The target is an AMP-binding enzyme from Mycobacteriaceae, possibly a single domain of it.

Target sequence: EQVKIRGYRIELGEIRSALAGLDGIEQAAVIAREDSPGDKRLVGYVTESVTGAADPADIRARLGQRLPAYMVPAAVVVLDALPLTVNGKLNVRALPAPEYIEREKYCAP

Starting antibody Fv: VH: QVQLVQSGAEVRKPGASVKVSCKASGDGFIYYAYSWVRQAPGQGLEWMGSIFPYLGRIAYAQKFQGRVTITADESTSTAYMELSSLRSEDTAIYYCARGGLLRKFLASWGKGTLVTVSS VL: DIQMTQSPSTLSASIGDRVTITCRASEGIYKALAWYQQKPGKAPKLLIYKASTLQSGAPSRFSGSGSGTDFTLTISSLQPDDFATYYCQQFFSDRSTFGGGTKLEIK

A model of the two together, with the target as the first chain:
Amino acid sequence: EQVKIRGYRIELGEIRSALAGLDGIEQAAVIAREDSPGDKRLVGYVTESVTGAADPADIRARLGQRLPAYMVPAAVVVLDALPLTVNGKLNVRALPAPEYIEREKYCAP
Amino acid sequence: QVQLVQSGAEVRKPGASVKVSCKASGDGFIYYAYSWVRQAPGQGLEWMGSIFPYLGRIAYAQKFQGRVTITADESTSTAYMELSSLRSEDTAIYYCARGGLLRKFLASWGKGTLVTVSS
Amino acid sequence: DIQMTQSPSTLSASIGDRVTITCRASEGIYKALAWYQQKPGKAPKLLIYKASTLQSGAPSRFSGSGSGTDFTLTISSLQPDDFATYYCQQFFSDRSTFGGGTKLEIK
């Protein structure tokens, strides 16, 4: 599946496969979200092979070693399960909105 | 902003059973884990068990294994906890708590249901 | 089952103090730990999950740290609203367990 973000045509399946290939990841999904109007972002959702062991920042860093910067998700959310429909398709409406880690709003002046 | 609405207070005699309900507002009932946590007067929190309907997973604390039954009814968005063979030590507030969406830490809590076990 | 040991059981502190509460797991749980705050007569409230992630709406003076078996909840500058009982909970195992709680009282 392809999406268009800031002029790039992005294959979500390529990102999902790279995520799933990382040590400690059991399952992975990737979607484009528009949580602010006009601001499409890639978000990865992963399940852990070992509960409590995954670190979203580490996952993004390792993914950046394998993919071009524009393909690295803006956020990675760790879930206990991926929500699938009865047909085995990802239930996108059931996915939680992420907190985008790169956007620090709590800088104390 | 989910609300977890629990059934009202119960009084039971030793040896009886009690069934407490927990109705969840909002969509996506099966994608949350529902846990039961009790608190005896002046005591700490005690995890009793949980159900995660989407995963078909049910777990009980070792202490309650064999006495507690936790169920969920998607059609009514309601989780239930039944505790059998009641003793005076089971007098407590019984909380229903819901995980975050597809996550098991207890993000939302009901107000609790007082269960009193007395002769 | 995994035992969670909290210390201290009771802590007296003054407004403005830095407060540290600890929680120890009987075996390694990575970061599968949450912290809850409970005020008298009220249901518990989630403060921190995955050992260090602050729940949306929780005050920034709360922080969590630790991995494996040793975990810490820190309040950087104690406020009147913070006098409560605090519980840790492991969710590493399907059979979750709570710590015994730490009651934080006004000195």

None of these binders has been made or tested, so every structure and binding effect is a prediction.

What does H:K104Y do in CDR-H3?

Prediction: Binding is predicted to be much weaker, and the starting design remains the running best. H:K104 rests against target D80 and hydrogen-bonds to it through its own backbone. (H: and L: mark the binder's heavy and light chains, target residues have no prefix, and each chain is numbered sequentially.) Tyrosine removes a positive charge beside an acidic residue, a plausible cost, but the variant cannot be placed reliably, so its contacts are unknown.

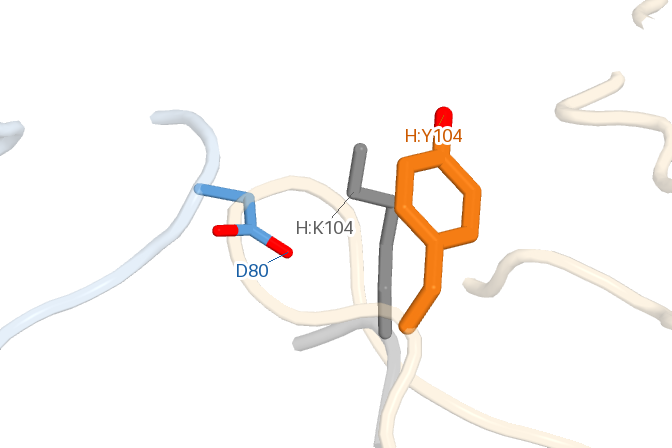
H:K104Y near D80, laid onto the earlier design's pose, with the old side chain gray, the new one orange and the target blue. Throughout, dashed lines are the polar contacts of just the one model drawn; the text counts only contacts that most of the models share.

What if that substitution has a partner in CDR-H1, as H:Y31E+H:K104Y?

Prediction: The modelled interface deteriorates sharply. The pair also gives up H:Y31, which lies against P83 and A94 and hydrogen-bonds to N91. Again there is no trustworthy pose, and since H:K104Y is so damaging alone, this says little about the glutamate.

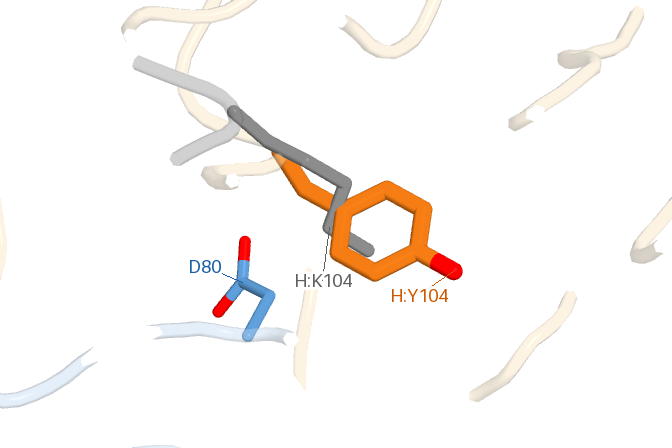
H:K104Y beside target D80.

How does H:G100A+H:L101R fare in CDR-H3?

Prediction: Predicted binding is stronger, and both substitutions enter the running best. Leucine touches only P96, whereas arginine keeps that contact, reaches A94 and hydrogen-bonds to its backbone. Neither glycine nor alanine at H:100 engages the target consistently, and H:Y54 loses its packing against L82. The new hydrogen bond may help, or alanine may stiffen the loop; this trial cannot separate them.

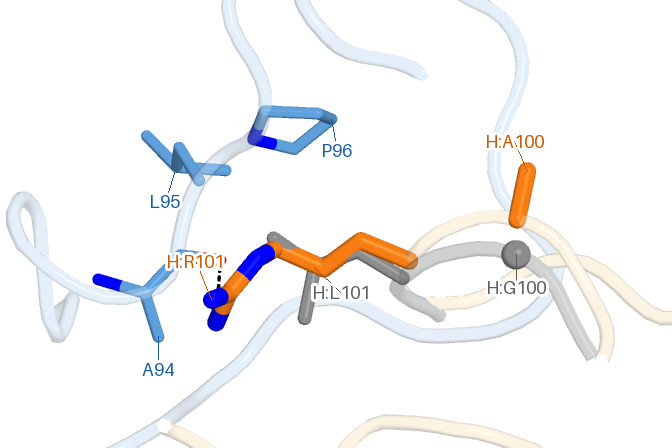
H:G100A+H:L101R with target A94, L95 and P96.

What comes of H:L55I+L:A32G, in CDR-H2 and CDR-L1?

Prediction: The pair makes predicted binding far weaker. Isoleucine sits against A81 just as leucine does. L:A32 grazes T51 and G52, while glycine grazes only G52. These small differences in contact do not explain so large a loss.

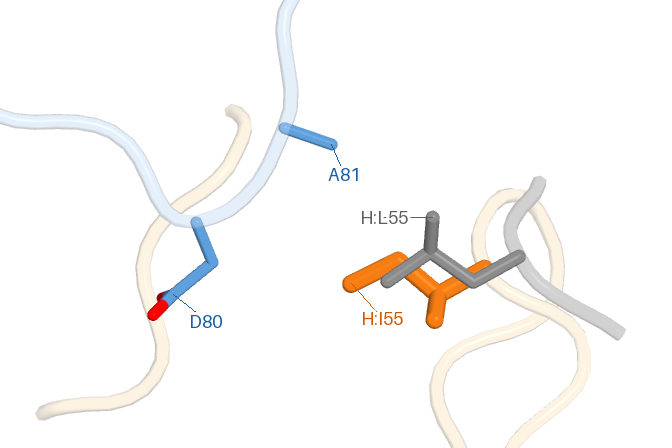
H:L55I with target D80 and A81.

Does exchanging one positive side chain for another, H:K104R, matter?

Prediction: The modelled interface improves, giving a new running best. Arginine stays against D80, trades the backbone hydrogen bond for a salt bridge, and adds a hydrogen bond to T51. Its longer reach and broad guanidinium group probably help it span these two target loops.

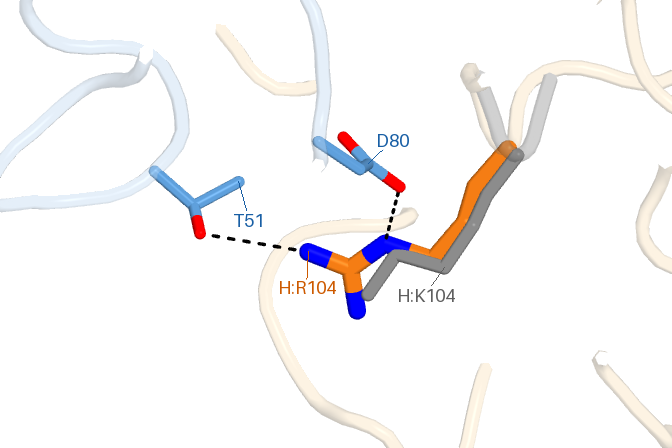
H:K104R with target T51 and D80.

What happens with H:R101W+L:A32S?

Prediction: Predicted binding becomes much weaker. Tryptophan preserves arginine's contacts with A94 and P96, including the hydrogen bond, and serine turns a glancing contact into a hydrogen bond with the G52 backbone. However, H:Y31 loses its hold on N91 and A94. The bulky indole may disturb that tyrosine, though either substitution could be responsible.

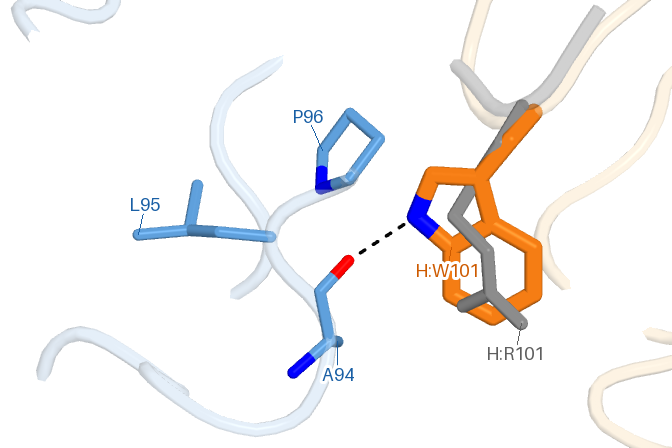
H:R101W with target A94, L95 and P96.

What is the effect of an aromatic ring in CDR-H1, H:G28F?

Prediction: Stronger predicted binding carries this substitution into the running best. Glycine has no lasting contact, while phenylalanine settles against R93 and A94 in a target helix. H:R101 stops packing against A94, but the surface newly covered by the ring appears to outweigh that.

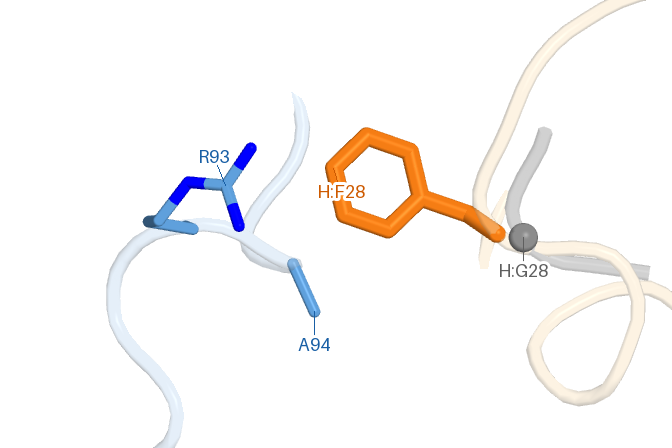
H:G28F with target R93 and A94.

How about two aliphatic replacements, H:F28I+H:R103L?

Prediction: The modelled interface deteriorates badly. Isoleucine only brushes R93 and A94. In the running best, H:R103 of CDR-H3 lies against L79, on a target strand, and forms a salt bridge with E99; leucine keeps only the L79 contact. New hydrogen bonds from the H:R104 backbone to D80 and from L:K50 to the V78 backbone apparently cannot compensate, and both substitutions may contribute to the loss.

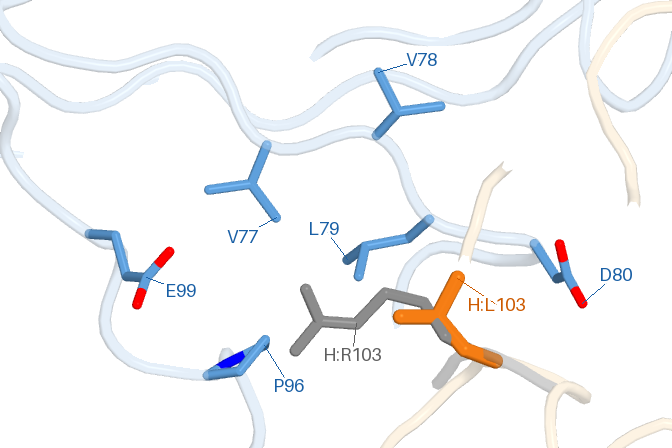
H:R103L with target V77 to D80, P96 and E99.

What does returning to lysine, H:R104K, do now?

Prediction: Predicted binding is about the same, and the running best keeps arginine. By now arginine's only steady contact is its D80 salt bridge. Lysine replaces this with packing and a backbone hydrogen bond to D80, while H:R101 regains its packing against A94. Arginine's earlier advantage seems to depend on the surrounding design.

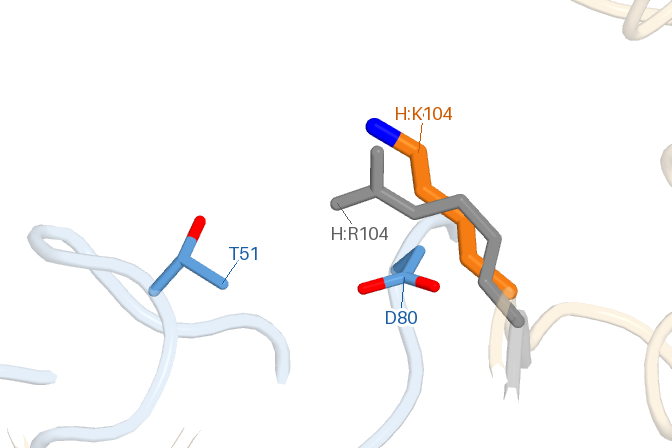
H:R104K with target T51 and D80.

How does the neighbouring position respond to H:R103F?

Prediction: The result is far weaker predicted binding. Phenylalanine still meets L79 but cannot pair with E99. The loss comes despite added contacts from H:Y54 to L84, H:R101 to A94 and H:R104 to D80. With only one residue changed, this suggests that the site needs the salt bridge as well as nonpolar contact.

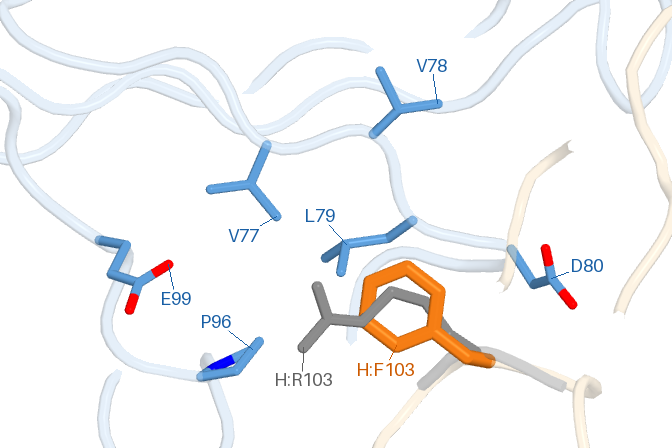
H:R103F with target V77 to D80, P96 and E99.

Does H:R57K in CDR-H2 make a difference?

Prediction: The modelled interface is essentially unchanged, and the substitution is not kept. Neither side chain has a persistent partner on the target, so a swap that preserves charge probably has little to disturb.

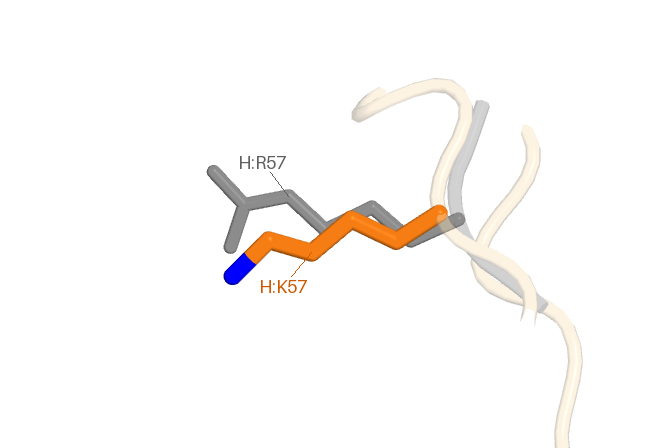
H:R57K, with no target residue near enough to draw.

What follows from H:F52M+H:R103K?

Prediction: Binding is expected to be much weaker. In CDR-H2, methionine loses the faint contact that H:F52 has with D80. Lysine at H:103 stays positive, yet makes no E99 salt bridge and merely skims V77 to D80. Charge alone may be insufficient without arginine's reach and shape, although H:F52M could share the blame.

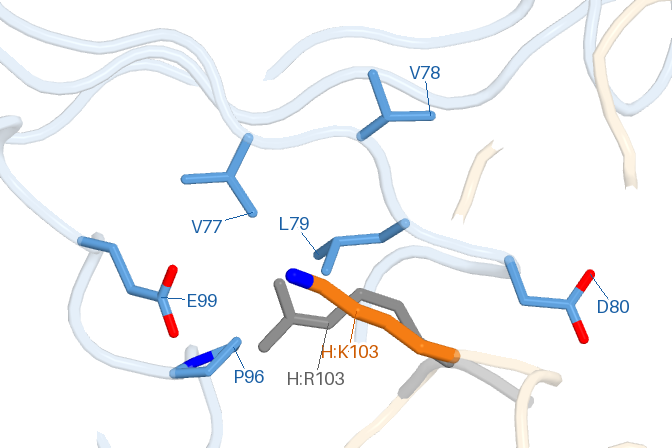
H:R103K with target V77 to D80, P96 and E99.

Where does H:Y34V+H:R101Y lead?

Prediction: There is a large deterioration in the modelled interface. Tyrosine at H:101 retains the P96 contact and the hydrogen bond to the A94 backbone, and adds packing against A94. H:R103 gains a hydrogen bond to the V78 backbone, and L:A32 and L:F91 close in on T51, but H:F28 loses R93. Neither residue at H:34, in CDR-H1, holds a target contact. The new ring may crowd H:F28, or valine may remove internal support for the loops; the contacts do not settle it.

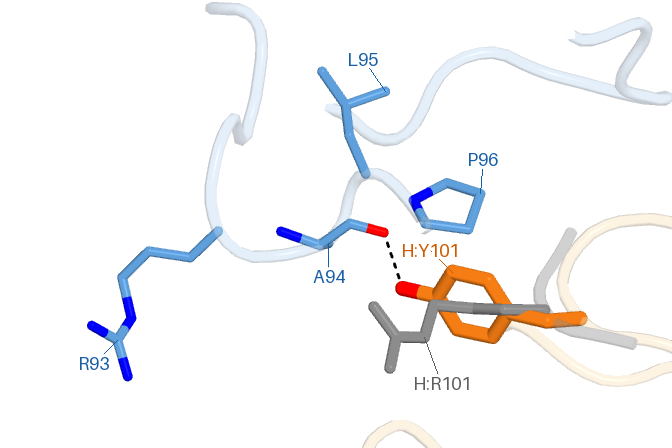
H:R101Y with target R93 to P96.

What if the original leucine returns, as H:R101L?

Prediction: Predicted binding holds roughly level, and arginine stays in the running best. Leucine keeps the P96 contact and drops the hydrogen bond to A94, so that bond looks dispensable here. The earlier gain from H:G100A+H:L101R may owe something to alanine, but the design has changed since then.

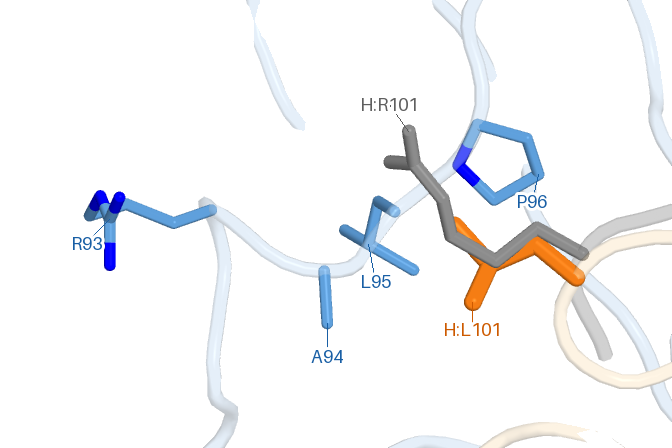
H:R101L with target R93 to P96.

What does replacing two tyrosines, H:Y31S+L:Y30P, do?

Prediction: Predicted binding is weaker by a wide margin. Serine loses the contacts of H:Y31 with P83, N91 and A94. In CDR-L1, L:Y30 covers V50, G52 and A53, whereas proline reaches only A53. H:Y54 also lets go of L82, though H:R101 regains packing against A94. Both smaller residues cover less of the target, a likely cause, but their shares cannot be separated.

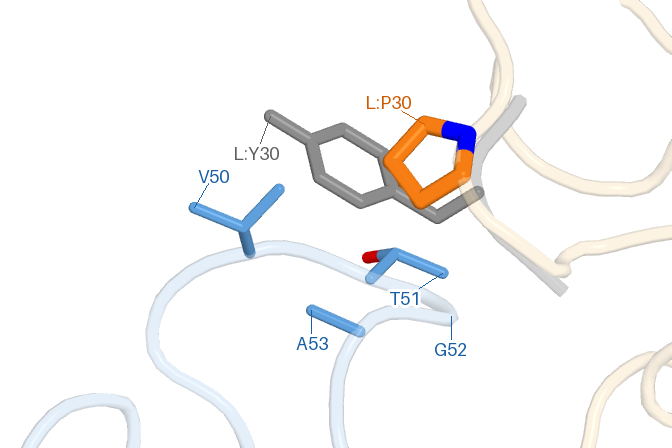
L:Y30P with target V50 to A53.

How does H:Y54V play out in CDR-H2?

Prediction: The modelled interface deteriorates, so tyrosine stays. It lies against L82 and P83 and hydrogen-bonds to the backbone of L82 and L84, while valine only just reaches L84. Short and lacking a hydroxyl, valine seems poorly suited to this loop's exposed backbone. New contacts from H:R104 to D80 and L:A32 to T51 do not make up the difference.

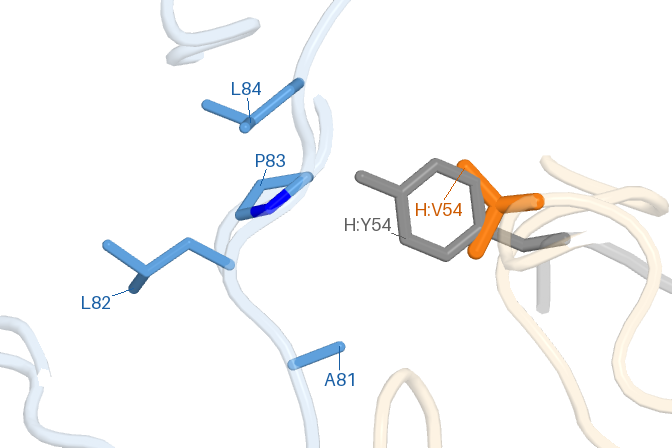
H:Y54V with target A81 to L84.

The best design overall carries H:G28F+H:G100A+H:L101R+H:K104R. Its predicted binding is much stronger than the starting design's, and its interface is modelled with confidence.

Final sequence: VH: QVQLVQSGAEVRKPGASVKVSCKASGDFFIYYAYSWVRQAPGQGLEWMGSIFPYLGRIAYAQKFQGRVTITADESTSTAYMELSSLRSEDTAIYYCARGARLRRFLASWGKGTLVTVSS VL: DIQMTQSPSTLSASIGDRVTITCRASEGIYKALAWYQQKPGKAPKLLIYKASTLQSGAPSRFSGSGSGTDFTLTISSLQPDDFATYYCQQFFSDRSTFGGGTKLEIK

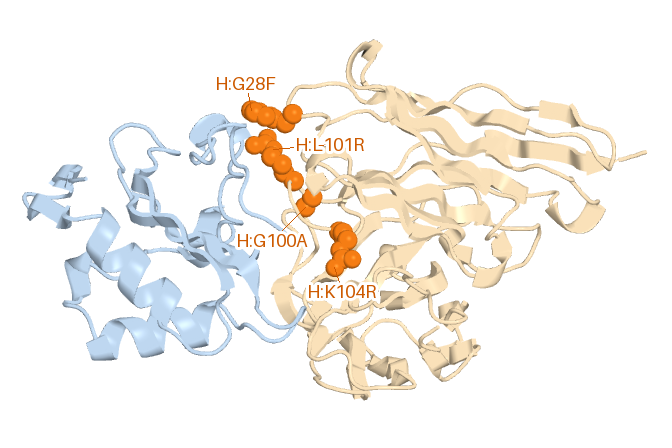
The final complex, with the target pale blue, the binder pale orange and the side chains that differ from the start as orange spheres.

For this target, the predictions favor aromatic side chains over its helix and loops, together with positive charges facing its acidic residues. The clearest preferences are phenylalanine at H:28 against R93 and A94, tyrosine at H:54 along L82 to L84, and arginine at H:103 for both L79 and E99. Beside D80, H:104 does well with arginine or, in the final setting, lysine. Over P96, H:101 accepts arginine or leucine.

The models also favor keeping H:Y31 and L:Y30, though that evidence comes from paired substitutions. H:L55, H:L102, L:K31, L:F92 and the framework residue L:Y49 complete the interface, but none is varied alone.

The predictions argue against tyrosine at H:104, a nonpolar residue at H:103 and a short one like valine at H:54. Aromatic rings at H:101 and changes to L:A32 deserve caution, since they fare poorly in every pair tried. An added hydrogen bond is no guarantee of stronger predicted binding, especially when established contacts disappear nearby.